# Editing a minibinder against the FGD6 DH domain

The binder covered a helical surface on the DH domain of human FYVE, RhoGEF and PH domain-containing protein 6 (FGD6), where nonpolar side chains lay among charged and polar ones. All structures and binding outcomes described here were predicted by computation, and none was measured.

Target sequence: KVHHIAKEIMSSEKVFVDVLKLLHIDFRDAVAHASRQLGKPVIEDRILNQILYYLPQLYELNRDLLKELEERMLHWTEQQRIADIFVKKGPYLKMYSTYIKEFDKNIALLDEQCKKNPGFAAVVREFEMSPRCANLALKHYLLKPVQRIPQYRLLLTDYLKNLIEDAGDYRDTQDALAVVIEVANHANDT

Starting binder, 64 residues: MTLEERFERLKRFFRENGYGDIADELEREMRELIKEDPEAAEFYIEIFEILQESVEKRKRRNAQ

Modelled complex:
Amino acid sequence: KVHHIAKEIMSSEKVFVDVLKLLHIDFRDAVAHASRQLGKPVIEDRILNQILYYLPQLYELNRDLLKELEERMLHWTEQQRIADIFVKKGPYLKMYSTYIKEFDKNIALLDEQCKKNPGFAAVVREFEMSPRCANLALKHYLLKPVQRIPQYRLLLTDYLKNLIEDAGDYRDTQDALAVVIEVANHANDT
Amino acid sequence: MTLEERFERLKRFFRENGYGDIADELEREMRELIKEDPEAAEFYIEIFEILQESVEKRKRRNAQ
Repeated sequence: KVHHIAKEIMSSEKVFVDVLKLLHIDFRDAVAHASRQLGKPVIEDRILNQILYYLPQLYELNRDLLKELEERMLHWTEQQRIADIFVKKGPYLKMYSTYIKEFDKNIALLDEQCKKNPGFAAVVREFEMSPRCANLALKHYLLKPVQRIPQYRLLLTDYLKNLIEDAGDYRDTQDALAVVIEVANHANDT
Repeated sequence: MTLEERFERLKRFFRENGYGDIADELEREMRELIKEDPEAAEFYIEIFEILQESVEKRKRRNAQ
């Protein structure tokens, strides 16, 4: 049913935003805490920012997307729409193309720093062992934005299949799918 | 190549190049999806083939 799929889009977005928060906020806080205890930076800010490239912008984008989804789900009616949210955010979803293209480089930088910087490696290991990380590697979470693009395609395709052609959301859902597919095309262009 | 062949090639590539955690994620996400929804699986595979190409380009630059 349309409502059930919309709920799944919203609930999975909440889980994804929690991952972005874990990366952008919680991991950065862990590094800052370790630097204060050491009395000096455990890693250069420039290097940390490169490892976590685009995550602040992705977090902001998806937090706003989630907020709009939550409002629509709170006041759900048969005339309710959600696909317009994705179409409106479309220009910003292209940031995912860059994240995908840079992912390999940024993971390699993370690995290099963990090998040659024992203080940083210790912060990463401690963070990964925390309850917030559920004993999963930081790389597991860093992969989630890459995986989210195919997940949006799956969810929006299922949503479209359950809309009648004259539904208010039908054309916007087609457009949202086109935006998601174009993210992959842009990631492939260079 | 079939989708299953592309999938197995991706997993092998990532395992052999130090990205075993990506290979593990692919296995978890893709095993059932390939059977249940081949079009969705192909899109997933295409995204990860972009990552494979990026790894290959970086390794070529570093080897020169």

The binder's third helix supplied most of the starting interface. Its F43, Y44 and I47 gathered around target P150, while its R58 formed a salt bridge with target D104. Helix 2 added contacts with target L143, Q147 and L154.

## Step 1: E36->R + F43->I + Y44->I + R58->F

Computed binding went down sharply with these four edits, and the complex could not be modelled reliably. Binder F43 had rested against target I149, P150, R153, I181 and A184, and binder Y44 against P150, whereas binder E36 had no stable partner. Shrinking both rings and removing the charge of binder R58 probably cost packing and a salt bridge, although no edit was isolated. The starting design remained the running best.

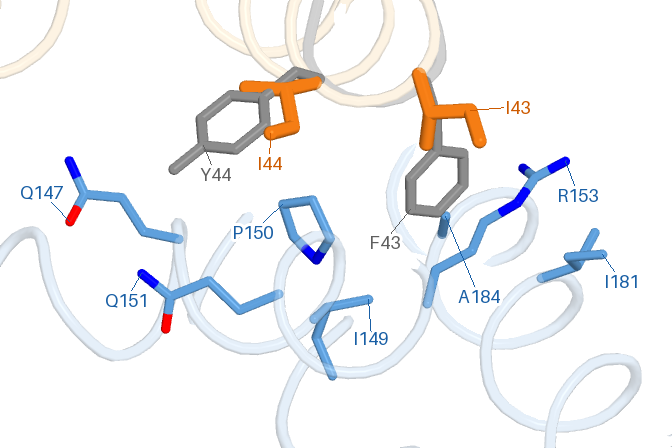
Binder F43->I + Y44->I near target I149, P150 and R153, with old side chains gray, new ones orange and target residues blue. Each close-up shows one of several predicted models, with close polar atoms joined by dashes; some don't hold up in repeat predictions, and the text doesn't count them.

## Step 2: F43->Q + Y44->I

This pair gave a poorer predicted binder, again without a dependable placement on the target. Replacing the two rings was therefore damaging even with binder R58 intact. Polar glutamine and the smaller, branched isoleucine presumably covered the patch around target P150 less well.

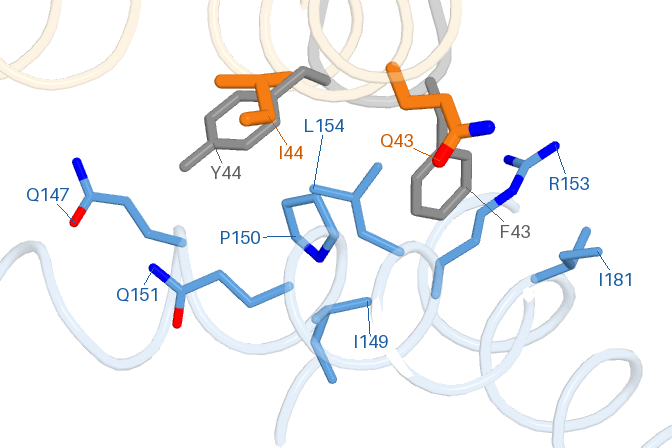
Binder F43->Q + Y44->I near target P150, R153 and I181.

## Step 3: A40->G

A40->G was predicted to be tolerated, ranking about level with the running best, and was not kept. In helix 3, alanine had only grazed target L154, and glycine grazed L154 and R153, suggesting that the methyl group contributed little. New contacts elsewhere, including a salt bridge from binder D37 to target R153, brought no net gain.

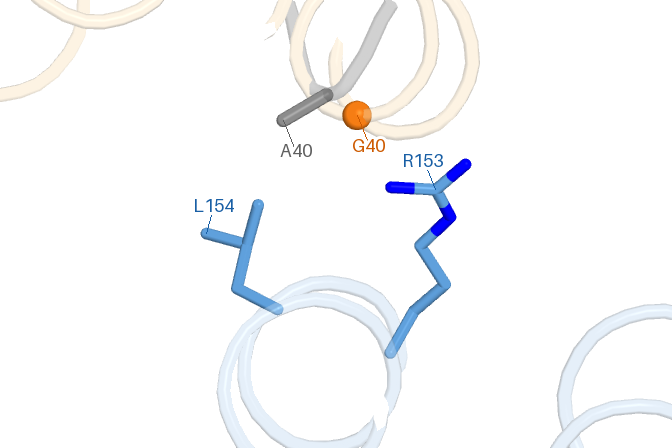
Binder A40->G beside target R153 and L154.

## Step 4: Y19->W + F48->N

With Y19->W + F48->N, the design ranked far better and became the running best. In the binder's loop before helix 2, Y19 had scarcely reached target I107. The larger tryptophan lay against target F103, I107, K139 and L143 and hydrogen-bonded to the K139 backbone. Nearby, binder F14 and N17 gained contacts with target L143 and K139, respectively.

In helix 3, binder position 48 exchanged packing against target L143, V146 and Q147 for a hydrogen bond to Q147. The better-anchored loop was a plausible source of the gain, but the two edits were not tested separately.

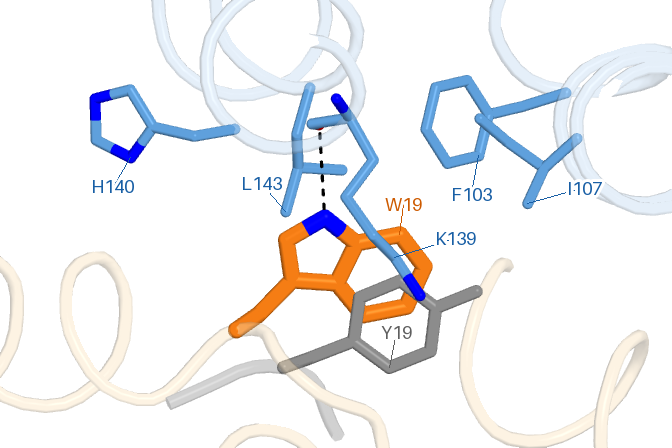
Binder Y19->W among target F103, I107, K139 and L143, with the old binder superimposed on the new pose.

## Step 5: L3->P + W19->Y + I50->H + Q52->M

This set was predicted to be severely damaging and yielded no trustworthy complex. It removed the loop tryptophan and put a polar ring in place of binder I50, which had contacted target I100, A187 and N188. Binder L3 and Q52 had no persistent target contacts, although proline could have disturbed helix 1. The individual effects could not be separated.

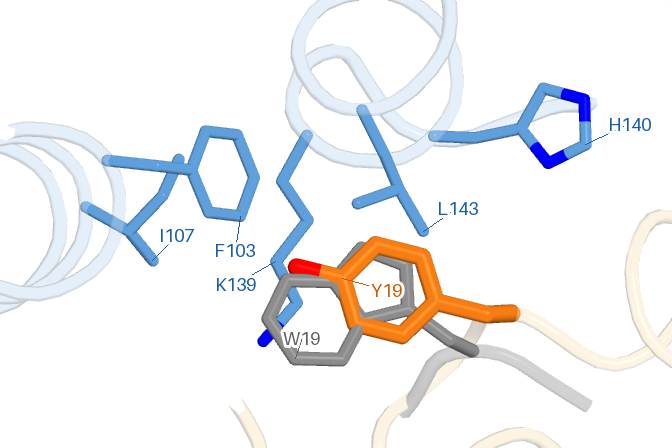
Binder W19->Y near target F103, I107, K139 and L143.

## Step 6: E25->H

E25->H alone made a much poorer predicted binder. The glutamate in helix 2 had formed a salt bridge with target K144, whereas histidine found no lasting partner. Losing negative charge beside that lysine was the likely cause, and a new hydrogen bond from binder D21 to target H140 did not compensate.

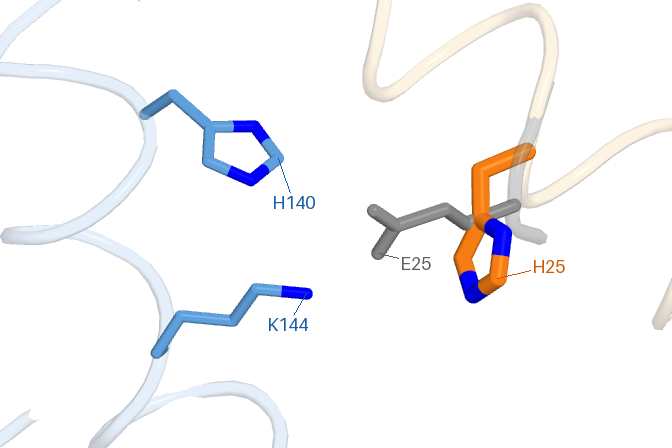
Binder E25->H near target H140 and K144.

## Step 7: E25->Y

E25->Y was also predicted to impair binding greatly. Tyrosine gave up the salt bridge to target K144 and only brushed target Q151, although binder D21 and S54 gained hydrogen bonds. Both replacements thus suggested that this site preferred a carboxylate to a polar ring.

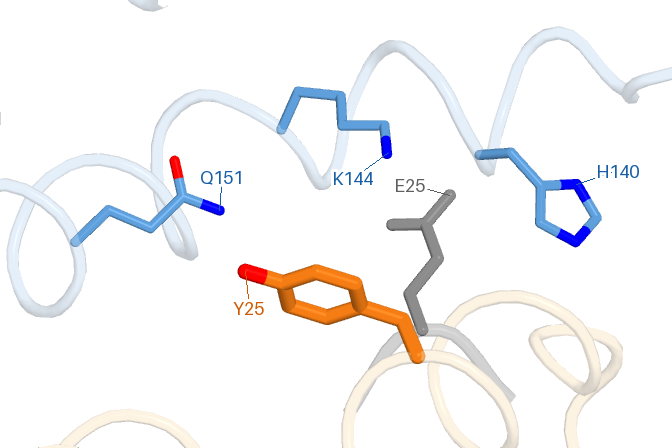
Binder E25->Y near target H140, K144 and Q151.

## Step 8: N62->E

Computed binding went up slightly with N62->E, which joined W19 and N48 in the running best. Neither side chain at this position, near the end of helix 3, held a steady contact with the target, so the contacts did not explain the gain.

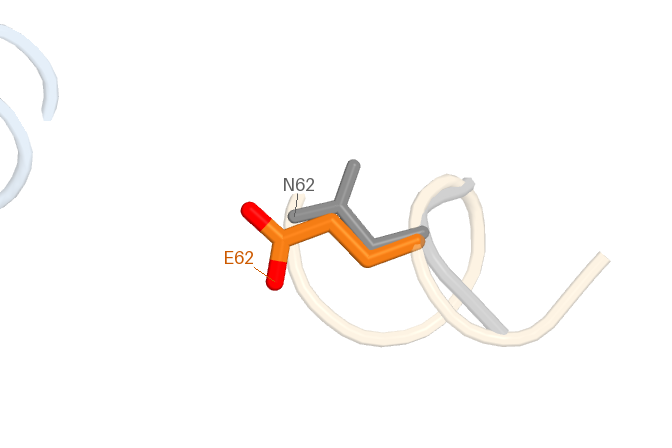
Binder N62->E, with no target residue close enough to be drawn.

## Step 9: D21->F + S54->L

The design carrying D21->F + S54->L ranked far worse. In helix 2, binder D21 had lain against target L136 and H140, but phenylalanine instead met F103, K139 and L143, the target residues used by binder W19. Binder L54 reached target K101 and D104, where serine had only skimmed D104.

Meanwhile, binder N17 and W19 lost their hydrogen bonds to target K139, and binder F14 left target L143. The two large rings may have competed for one patch, and leucine may have suited its charged neighbours poorly.

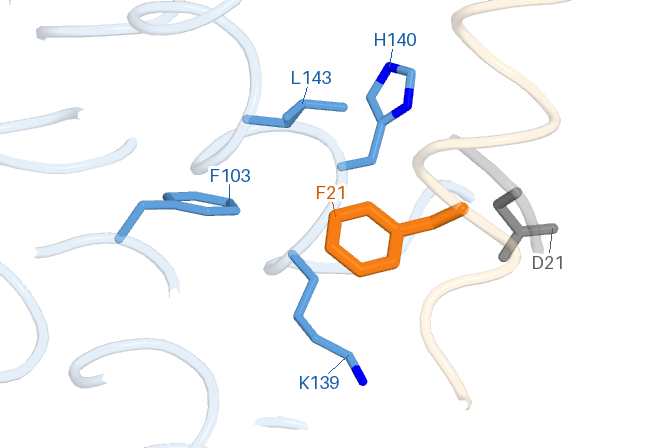
Binder D21->F near target F103, K139 and L143, with the old binder superimposed on the new pose.

## Step 10: G18->Y + E29->Q + S54->K + V55->N

Together these edits were predicted to impair binding. Binder K54 contacted target K101 and D104, and binder N55 replaced valine's packing against D104 with a hydrogen bond. Binder position 29 stayed marginal to target Q151.

In the loop, Y18 made no regular target contact, both hydrogen bonds to target K139 disappeared, and binder W19 withdrew from target L143. Glycine may have permitted a loop shape that tyrosine could not adopt, though that edit was not isolated.

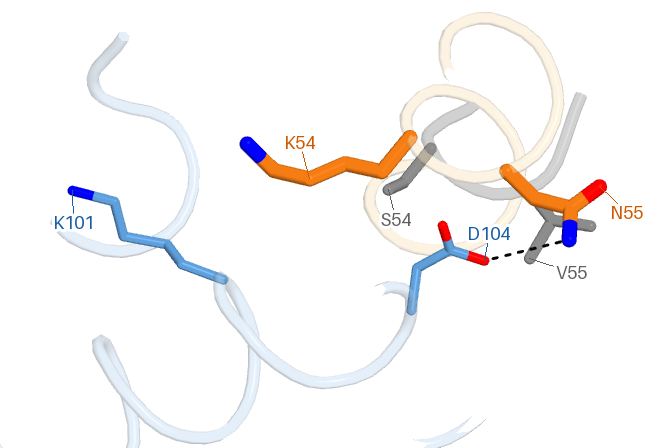
Binder S54->K + V55->N beside target K101 and D104.

## Step 11: W19->Y + E39->S + S54->A + R58->A

Computed binding fell steeply with this combination, and the binder's position became uncertain. Binder E39 and S54 had been peripheral. The likelier causes were the loss of binder W19 from target F103, K139 and L143, and the truncation of binder R58, which had touched target A108 and paired with the charge of D104.

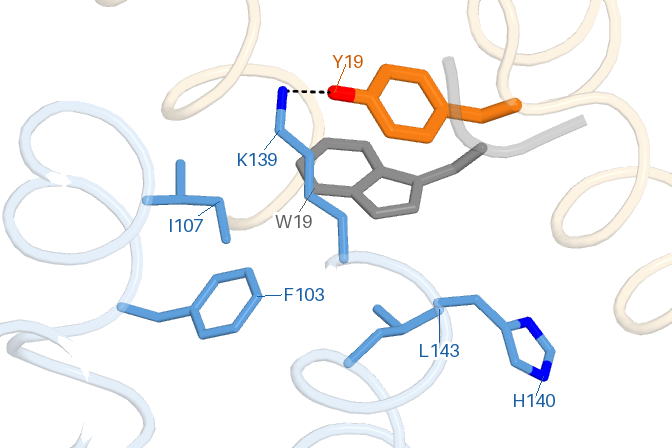
Binder W19->Y beside target F103, K139 and L143.

## Step 12: D21->F

On its own, D21->F ranked worse than the running best. Phenylalanine kept the aspartate's neighbours, target L136 and H140, so the larger side chain found no new partner. Some packing appeared elsewhere, but binder D37 lost a salt bridge to target K161, binder Y44 a hydrogen bond to target Q151, and binder I47 its contact with target I149. These distant changes suggested a less favourable seating of the binder.

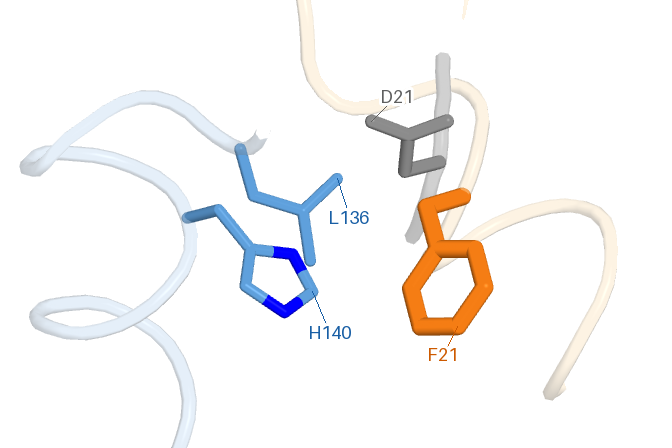
Binder D21->F beside target L136 and H140.

## Step 13: W19->Y + D21->F + A40->G + N48->F

This combination was predicted to be advantageous and became the running best. Binder Y19 hydrogen-bonded to target D104 and leaned on I107, while binder F21 took over target K139 and L143. The restored binder F48 traded a hydrogen bond for packing against target L143, V146 and Q147, and binder G40 remained peripheral. Binder E25 exchanged its salt bridge for hydrogen bonds to target H140 and Q147.

D21->F had been damaging alongside W19 and N48, so its effect appeared to depend on context. The smaller tyrosine plausibly left room for F21 at target L143, although no single edit could be credited.

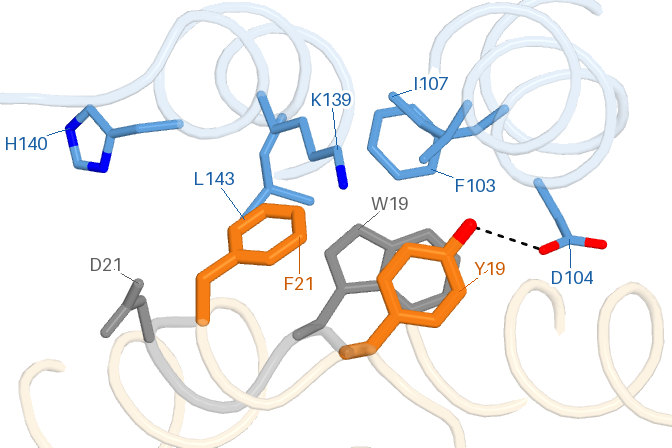
Binder W19->Y + D21->F near target D104, I107, K139 and L143, with the old binder superimposed on the new pose.

## Step 14: Y19->H + I22->F + E29->L + E39->Q

Computed binding was essentially unchanged by these edits, which were not kept. Binder H19 lost the tyrosine's hydrogen bond to target D104, and binder F22 met target F103 where isoleucine had met L143. Binder L29 settled against target Q147, while binder Q39 stayed at the fringe. The new packing may have offset the lost contacts, which included the hydrogen bond from binder E25 to target Q147.

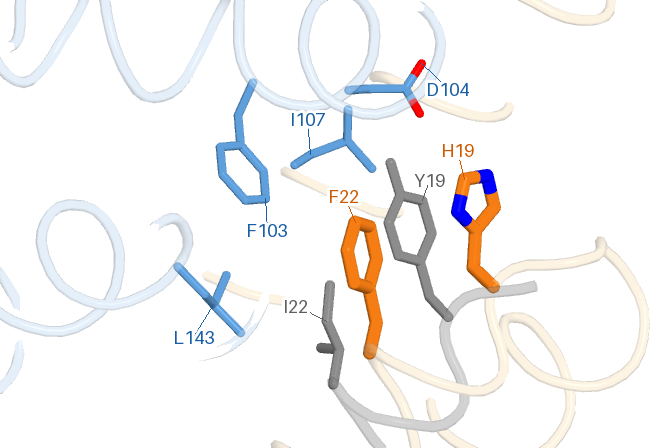
Binder Y19->H + I22->F near target F103, D104, I107 and L143.

## The final design: D21->F + A40->G + N62->E

The design from step 13 was the best overall. It differed from the start by these three edits and was a far better predicted binder, with a confidently modelled interface.

Final sequence: MTLEERFERLKRFFRENGYGFIADELEREMRELIKEDPEGAEFYIEIFEILQESVEKRKRREAQ

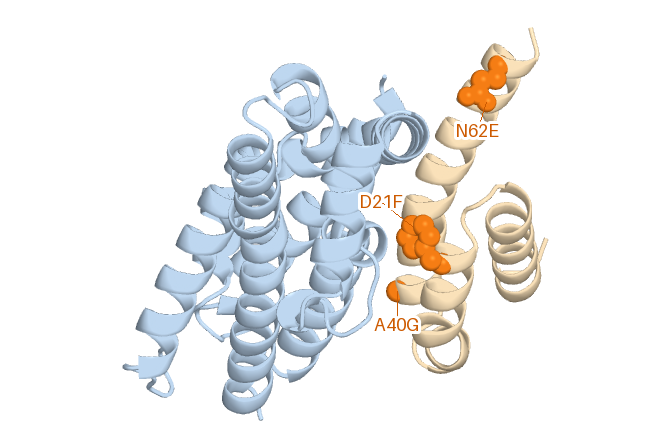
The final complex, with the target pale blue, the binder pale orange and side chains that differ from the start as orange spheres.

## What the predictions favoured

The predictions favoured a nonpolar face on binder helix 3: aromatic F43 and Y44 with I47 around target P150, and I50 and L51 against target I100 and F103. Binder R58 paired with target D104 at the edge, although it was only ever replaced alongside other edits.

They also favoured an aromatic ring against target K139 and L143, supplied either by binder W19 in a design with N48 or by binder F21 in one with Y19 and F48. At binder position 25, glutamate was strongly preferred to histidine or tyrosine. The changes to avoid were those rings at position 25, replacing both aromatics at 43 and 44, and combining W19 with F21.